The target was a bacterial DUF503 domain-containing protein: MIIGVLTLDFFLAYSHSLKEKRRFINSFIGRIQHRFNVSVSEVDFQDSWQRARIAVALVNSEGSMVRQVMDKILAEANDYPEAVLSGHKLDLY

The starting binder was a nanobody (VHH), numbered sequentially along its chain: QVQLVESGGGLVQAGGSLRLSCAASGFTTPPQLMAWYRQAPGKEREWVAAIVVSNDKTKYADSVKGRFTISRDNAKNTVYLQMNSLKPEDTAVYYCYVISRPDYWGQGTQVTVSA

Folding the sequences together gives this model.
């Protein structure tokens, strides 16, 4: 059993409020959940309107499958409009 | 101790150019992202440009696209803002901003663009 956790750090350059940040968060999470069978949530910086940390979790019998899915999600995050992916980390358990 | 030192500000005529620098020192955890903000008198601080340290990906505010270029020197831990085709509305105090642990702000450098 392999559990993957991808942590994504975003800088929200155009955000001026928690409401604008929540629009980004809902949009990103919704897109990922629509396209991938993963668990995804904001996990840090809830009190910051310019920063977000989003975690993505996936369980599979094969670590290669976890990496393939997470690489696609990372590519999506890297190209997402109006946000800057400032950091990321993949952990396998 | 972390220090961010901006330089390169000054007075310039419209259409002119300036290059801002922000030298970052004292970091024990490498920065993730470096950016420039600006604040004109009576206005809120606004983002200008950002660069991601790991891959040098850049982003710009619409108001400066095509005129400003953000860059960095990896060896010196320094971020630059090349400002071309300056306009009076670019007049502001320009601040360096660095995401690390924690985040850091510079003290600012004044840019004044005269007609």
């Amino acid at each position: 059993m392999i559990i993957g956790v991808l942590t994504l750090d975003f800088f929200l350059a155009y955000s001026h409020s928690l409401k604008e940040k929540r629009r980004f968060i809902n949009s990103f999470i919704g897109r990922i959940q629509h396209r991938f069978n993963v668990s995804v949530s904001e996990v840090d910086f809830q009190d910051s309107w310019q920063r977000a940390r989003i975690a993505v979790a996936l369980v599979n019998s094969e670590g290669s499958m976890v990496r393939q899915v997470m690489d696609k999600i990372l590519a999506e995050a890297n190209d997402y409009p109006e946000a800057v992916l400032s950091g990321h980390k993949l952990d396998l358990y | 101790q972390v220090q961010l030192v901006e330089s390169g500000g000054g007075l310039v005529q419209a259409g002119g150019s300036l290059r801002l620098s922000c030298a970052a020192s004292g970091f024990t955890t490498p920065p993730q992202l470096m950016a420039w903000y600006r604040q004109a008198p009576g206005k809120e601080r606004e983002w200008v440009a950002a660069i991601v340290v790991s891959n040098d990906k850049t982003k710009y505010a619409d108001s400066v696209k095509g005129r400003f270029t953000i860059s960095r020197d990896n060896a010196k831990n320094t971020v630059y803002l090349q400002m071309n085709s300056l306009k009076p509305e670019d007049t502001a105090v320009y601040y360096c901003y660095v995401i690390s642990r924690p985040d850091y702000w510079g003290q600012g450098t004044q840019v004044t663009v005269s007609a």

All structures and binding effects described here were predicted by computation rather than measured in a laboratory.

## Mutant 1: R101E

The CDR3 substitution R101E gave a better predicted binder. The binder's R101 had sat near the target's R53, positive against positive, whereas E101 formed a salt bridge with it. Turning repulsion into attraction probably outweighed the new proximity to the target's acidic D9. The binder also gained hydrogen bonds from Q32 to target S86 and from K59 to the backbone of target P81. This mutant became the template for further substitutions.

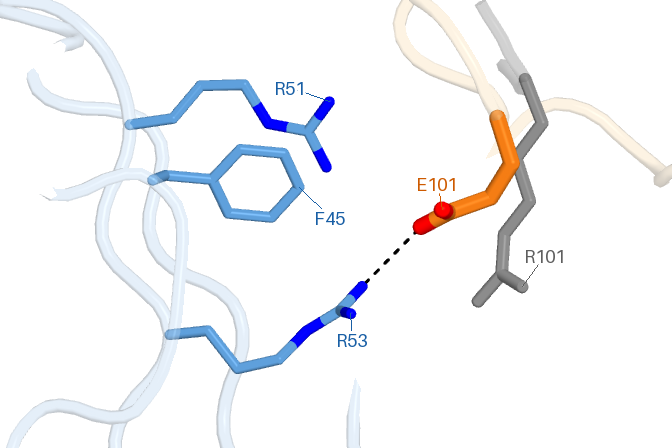
R101E near target F45, R51 and R53, with the old side chain gray, the new one orange and target residues blue. Each close-up shows one of several predicted models, with close polar atoms joined by dashes; the text follows the consensus of the predictions, so the two can differ.

## Mutant 2: L33Q

With L33Q in CDR1, computed binding went down sharply. Leucine had rested against target F11, V84 and S86, and the glutamine mutant could not be placed reliably on the target. A polar amide was probably a poor substitute on this largely nonpolar patch.

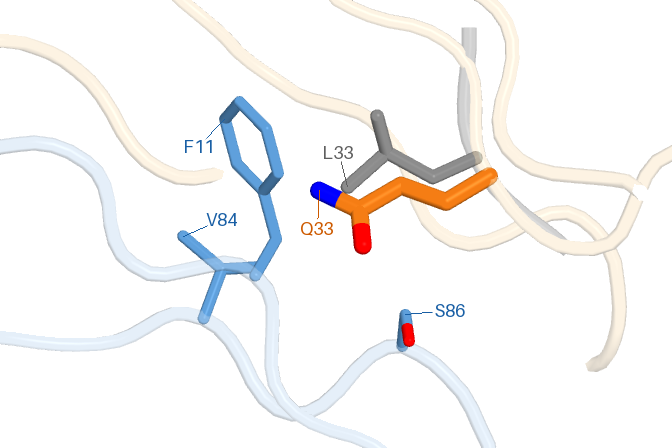
L33Q with target F11, V84 and S86.

## Mutant 3: Y97A

Y97A, in CDR3, decreased predicted affinity greatly. The tyrosine had lain against target F11, and without it no dependable complex emerged. Alanine's methyl group presumably could not fill the space left by an aromatic ring.

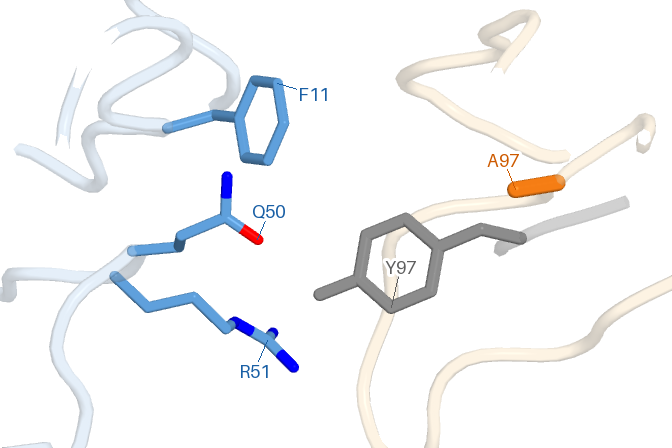
Y97A with target F11, Q50 and R51.

## Mutant 4: V52Y and D103V

Combining V52Y in CDR2 with D103V in CDR3 had a strongly negative predicted effect. The binder's V52 had touched target S86, and its D103 had made a salt bridge with target R51. The mutant's placement was uncertain. Crowding by tyrosine or loss of the charge pair could each have been responsible.

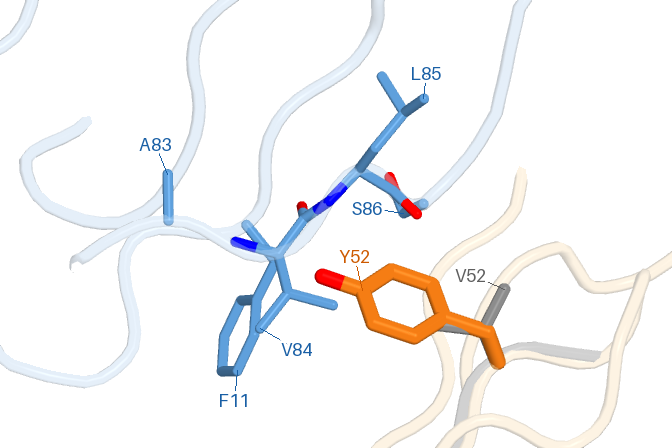
V52Y, laid onto the template's pose, with target F11, V84 and S86.

## Mutant 5: Q32S

Q32S in CDR1 left computed binding about the same. Glutamine had hydrogen-bonded to target D9 and S86, while the shorter serine only grazed S86, and the binder's V52 also lost contact with that residue. Those hydrogen bonds apparently added little, as often happens when water can replace a polar partner. The template was kept.

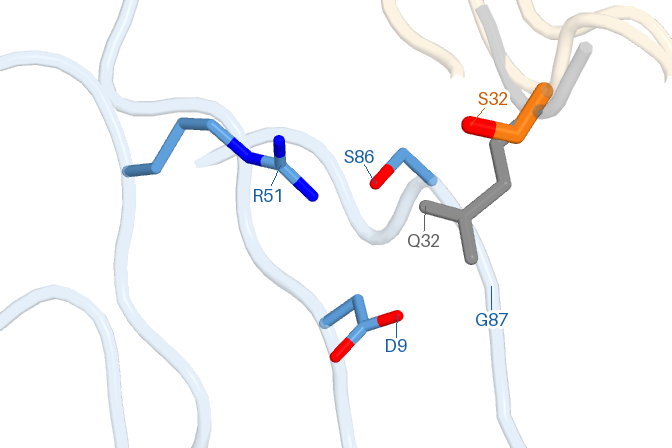
Q32S with target D9, R51 and S86.

## Mutant 6: L33R

The L33R mutant was a much poorer predicted binder. Leucine's fit against target F11, V84 and S86 gave way to an ill-defined complex. Arginine is long and charged, and like glutamine it probably suited this nonpolar site badly.

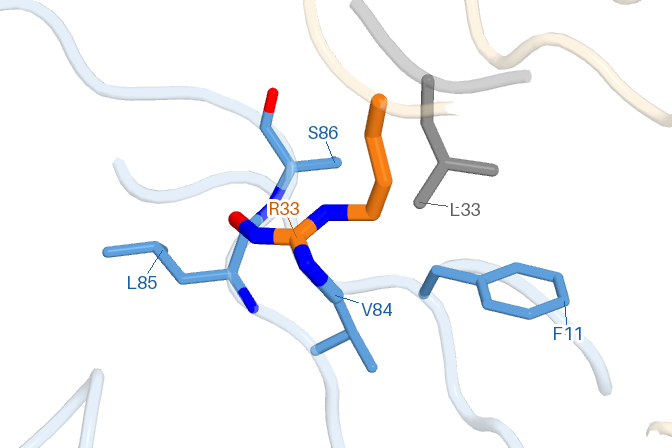
L33R with target F11, V84 and S86.

## Mutant 7: L33D and S100T

Predicted affinity decreased steeply with L33D plus the CDR3 substitution S100T. The binder's S100 had only brushed target R51, whereas L33 had sat against target F11, V84 and S86. No convincing arrangement was found for the mutant. The earlier results at position 33 made aspartate the likelier cause, although the two substitutions were not separated.

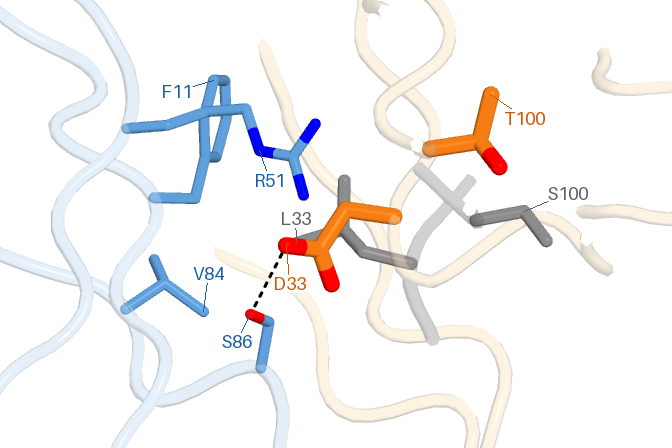
L33D and S100T with target F11, R51, V84 and S86.

## Mutant 8: I99T and D103E

Together, I99T and D103E in CDR3 had a roughly neutral predicted effect. Isoleucine had touched target F11 and R51, and threonine retained only R51. Glutamate preserved the salt bridge from binder position 103 to target R51. The binder's Q32 lost its hydrogen bond to target S86, while its E101 no longer lay near target D9. Either the changes were all mild or they offset one another, and neither substitution was adopted.

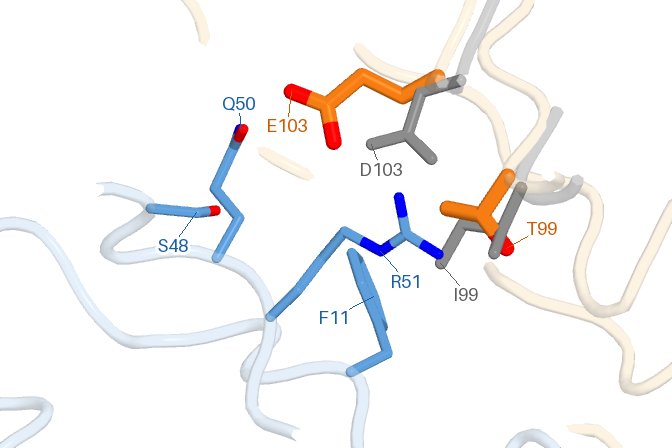
I99T and D103E with target F11, Q50 and R51.

## Mutant 9: I99E

Computed binding went up with I99E. Glutamate gave up isoleucine's contact with target F11, stayed against target R51 and added a hydrogen bond to target S86. An acid able to accept that bond beside a positive arginine plausibly suited the site better than a hydrocarbon. The binder's E101 also reached target F45, although hydrogen bonds from binder Q32 to target S86 and binder Y37 to target Q50 disappeared. I99E joined R101E in the template.

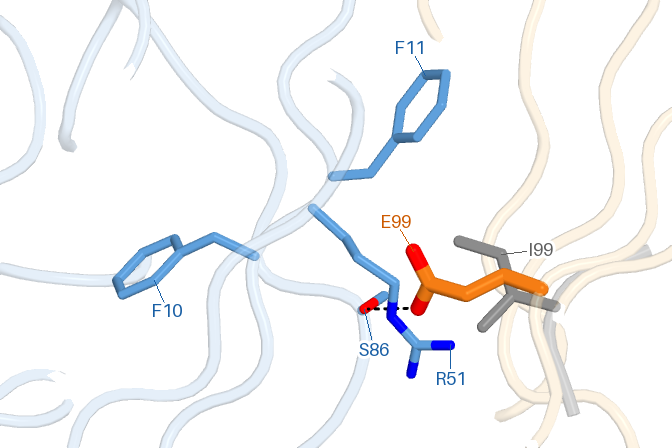
I99E with target F11, R51 and S86.

## Mutant 10: V52L and D103Q

V52L with D103Q made a far poorer predicted binder. Valine had contacted target S86 and aspartate had paired with target R51, but the mutant had no well-defined position on the target. As in mutant 4, binder residue 52 grew while residue 103 lost its charge, so the two explanations remained entangled.

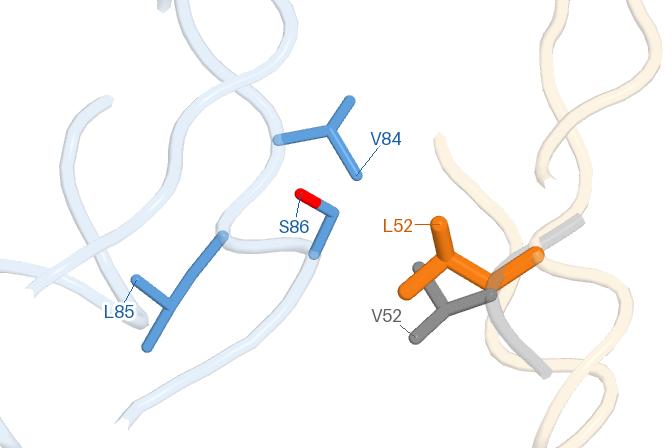
V52L with target V84, L85 and S86.

## Mutant 11: P31I and Q32L

The CDR1 pair P31I and Q32L increased predicted affinity. Neither proline nor isoleucine at binder position 31 made a lasting contact. L32 lay against target D9 and S86 as glutamine had, without the hydrogen bond to D9, and the binder's Y37 gained contact with target W49. Leucine may have covered the surface more favorably, or removing proline may have relaxed the loop, but neither was tested alone. Both substitutions entered the template.

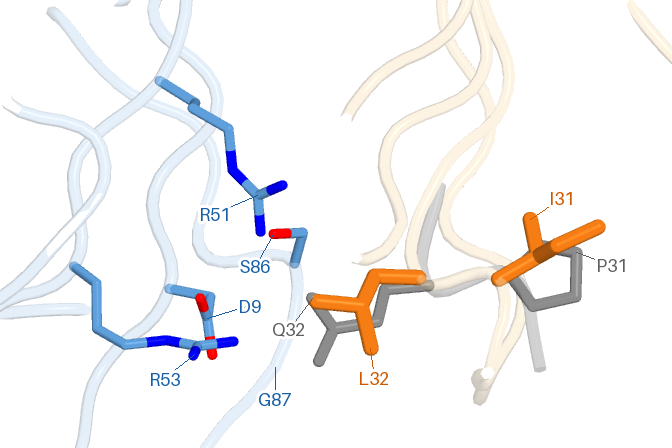
P31I and Q32L with target D9, R51 and S86.

## Mutant 12: K59N and Y97H

When K59N in CDR2 was paired with Y97H, computed binding went down a long way. Lysine's hydrogen bond to the backbone of target P81 was replaced by a glancing contact with target V84. Histidine did not maintain tyrosine's contacts with target F11 and Q50. The binder's Y37 also exchanged contact with target W49 for a hydrogen bond to Q50. Given the Y97A result, losing tyrosine probably contributed.

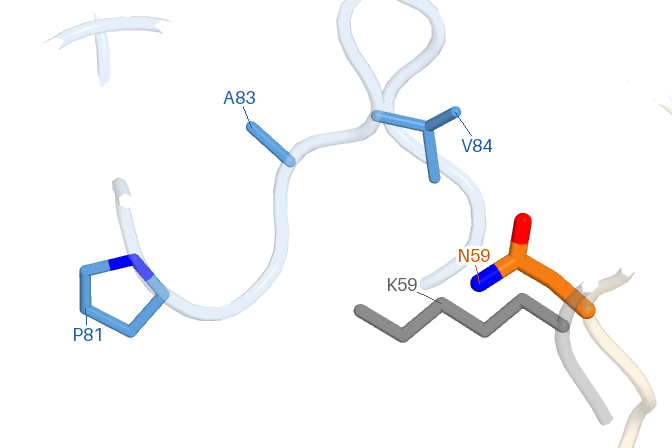
K59N with target P81, A83 and V84.

## Mutant 13: Y97K

On its own, Y97K had a negative predicted effect. Unlike tyrosine, lysine settled against neither target F11 nor Q50, and the binder's Y37 came away from target F11 and W49. A new hydrogen bond from Y37 to target Q50, and a switch by binder E99 from target S86 to a salt bridge with R51, apparently did not compensate for the lost aromatic packing.

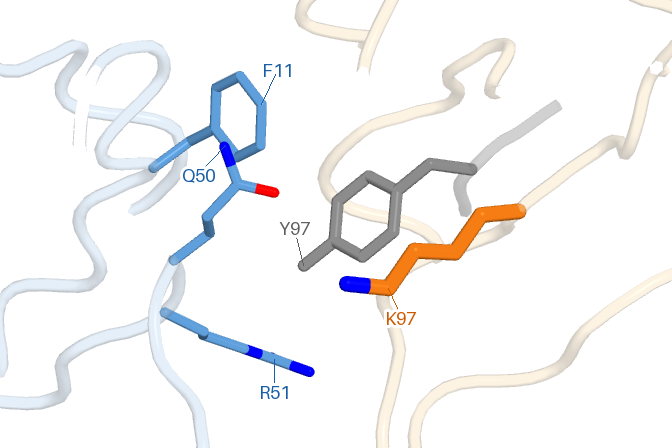
Y97K with target F11, Q50 and R51.

## Mutant 14: Y97T

Y97T produced a much poorer predicted binder. Threonine, short and branched, did not hold tyrosine's contacts with target F11 and Q50. In the binder's framework, Y37 lost target W49 and W47 lost target Y14, suggesting that Y97 helped seat the wider aromatic surface.

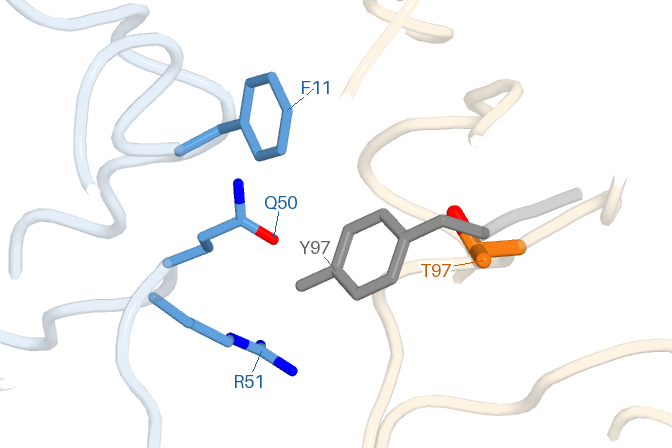
Y97T with target F11, Q50 and R51.

## Mutant 15: D103Y

Predicted affinity decreased with D103Y. Aspartate had supplied a salt bridge to target R51 and a hydrogen bond to target Q50. Tyrosine instead leaned against target F45 and S48, and the backbone of binder P102 hydrogen-bonded to R51. This single substitution suggested that the charge pair was worth more than the added surface contact.

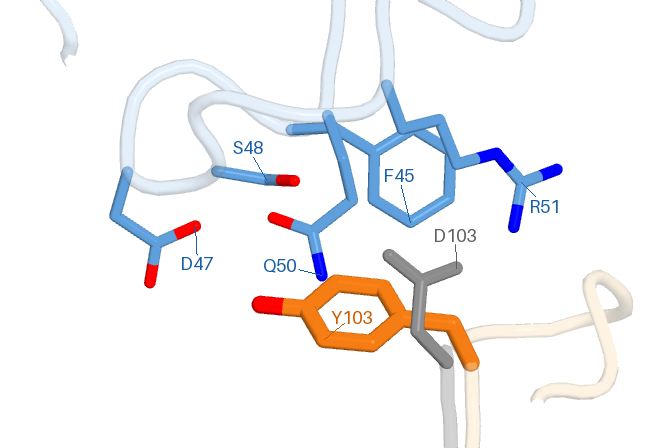
D103Y with target F45, S48, Q50 and R51.

## Mutant 16: A50G

After A50G in CDR2, computed binding went down. Alanine's methyl group had touched target F11, and glycine had no side chain to offer. Among other shifts, binder Y37 lost target W49 and binder Y97 lost target Q50, while binder E99 paired with target R51 but approached the acidic D9. Even a small gap beside F11 seemed to unsettle the interface.

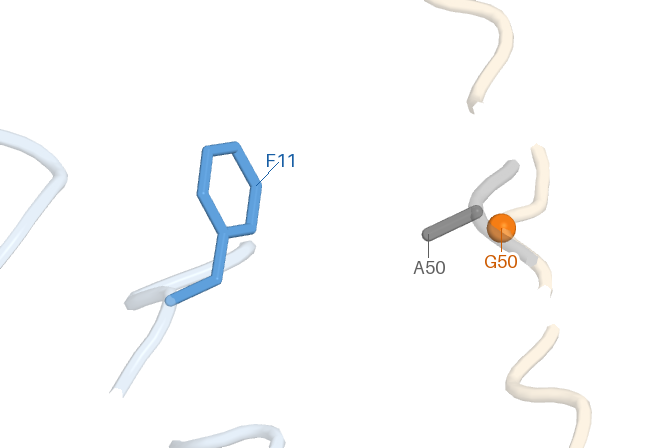
A50G with target F11.

## Mutant 17: K59L and Y97K

K59L combined with Y97K left predicted affinity essentially unchanged. Leucine traded the hydrogen bond to target P81 for contact with target V84, and K97 again found no steady partner. The binder shifted: its Y37 left target F11 and W49, its K57 met target V84, and its Y60 backbone hydrogen-bonded to target Y14. Since Y97K alone had been unfavorable, K59L appeared to compensate, perhaps through this altered seating. The template stayed as it was.

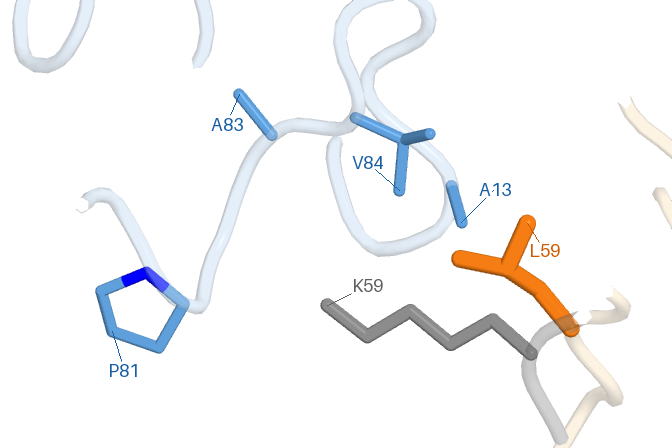
K59L with target A13, P81, A83 and V84.

## Mutant 18: K59I

The predicted effect of K59I was about neutral. Isoleucine rested against target V84 in place of lysine's hydrogen bond to the backbone of target P81. The two interactions seemed roughly interchangeable, and lysine was retained.

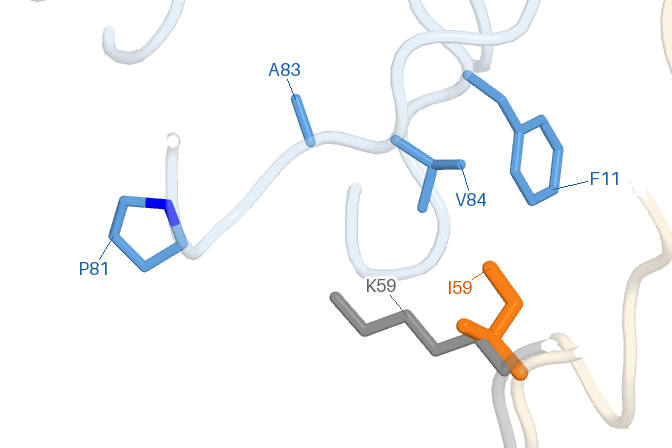
K59I with target P81, A83 and V84.

## Mutant 19: L32K and L33E

With L32K and L33E, predicted affinity decreased greatly. The binder's L32 had covered target D9 and S86, and its L33 had covered target F11 and S86. The mutant yielded no trustworthy complex. Although lysine might have paired with D9, the result matched every other attempt to put a polar residue at position 33.

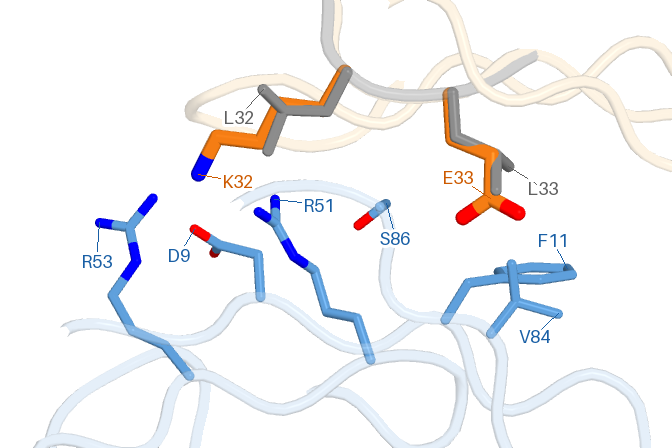
L32K and L33E, laid onto the template's pose, with target D9, F11 and S86.

## The final design

The best design overall was mutant 11, carrying P31I, Q32L, I99E and R101E: QVQLVESGGGLVQAGGSLRLSCAASGFTTPILLMAWYRQAPGKEREWVAAIVVSNDKTKYADSVKGRFTISRDNAKNTVYLQMNSLKPEDTAVYYCYVESEPDYWGQGTQVTVSA

It was a far better predicted binder than the starting nanobody, although its modelled interface was only moderately certain.

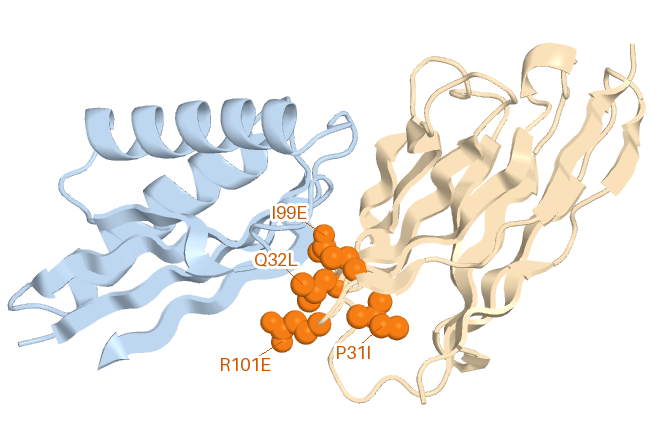
The final complex, with the target pale blue, the binder pale orange and side chains differing from the start as orange spheres.

## What the predictions favored

The predictions favored a close nonpolar fit around target F11, supplied by binder L33, Y37, W47, A50 and Y97. Polar or charged replacements for L33 were consistently unfavorable, as was trimming A50 to glycine. Position 97 preferred tyrosine, whose loss was tolerated only alongside K59L in a shifted pose.

Beside this patch, target R51 and R53 favored acidic partners: binder E101 paired with R53, D103 paired with R51, and E99 lay against R51 while hydrogen-bonding to target S86. The features to avoid were a positive charge at binder position 101 and loss of the acid at 103. Enlarging binder V52 remained suspect, but was never tested alone.

Binder positions 32 and 59 were more forgiving. Position 32 accepted glutamine, serine or leucine, with the I31 and L32 pair giving the best computed binding, and position 59 accepted either a hydrogen-bonding lysine or a nonpolar side chain against target V84.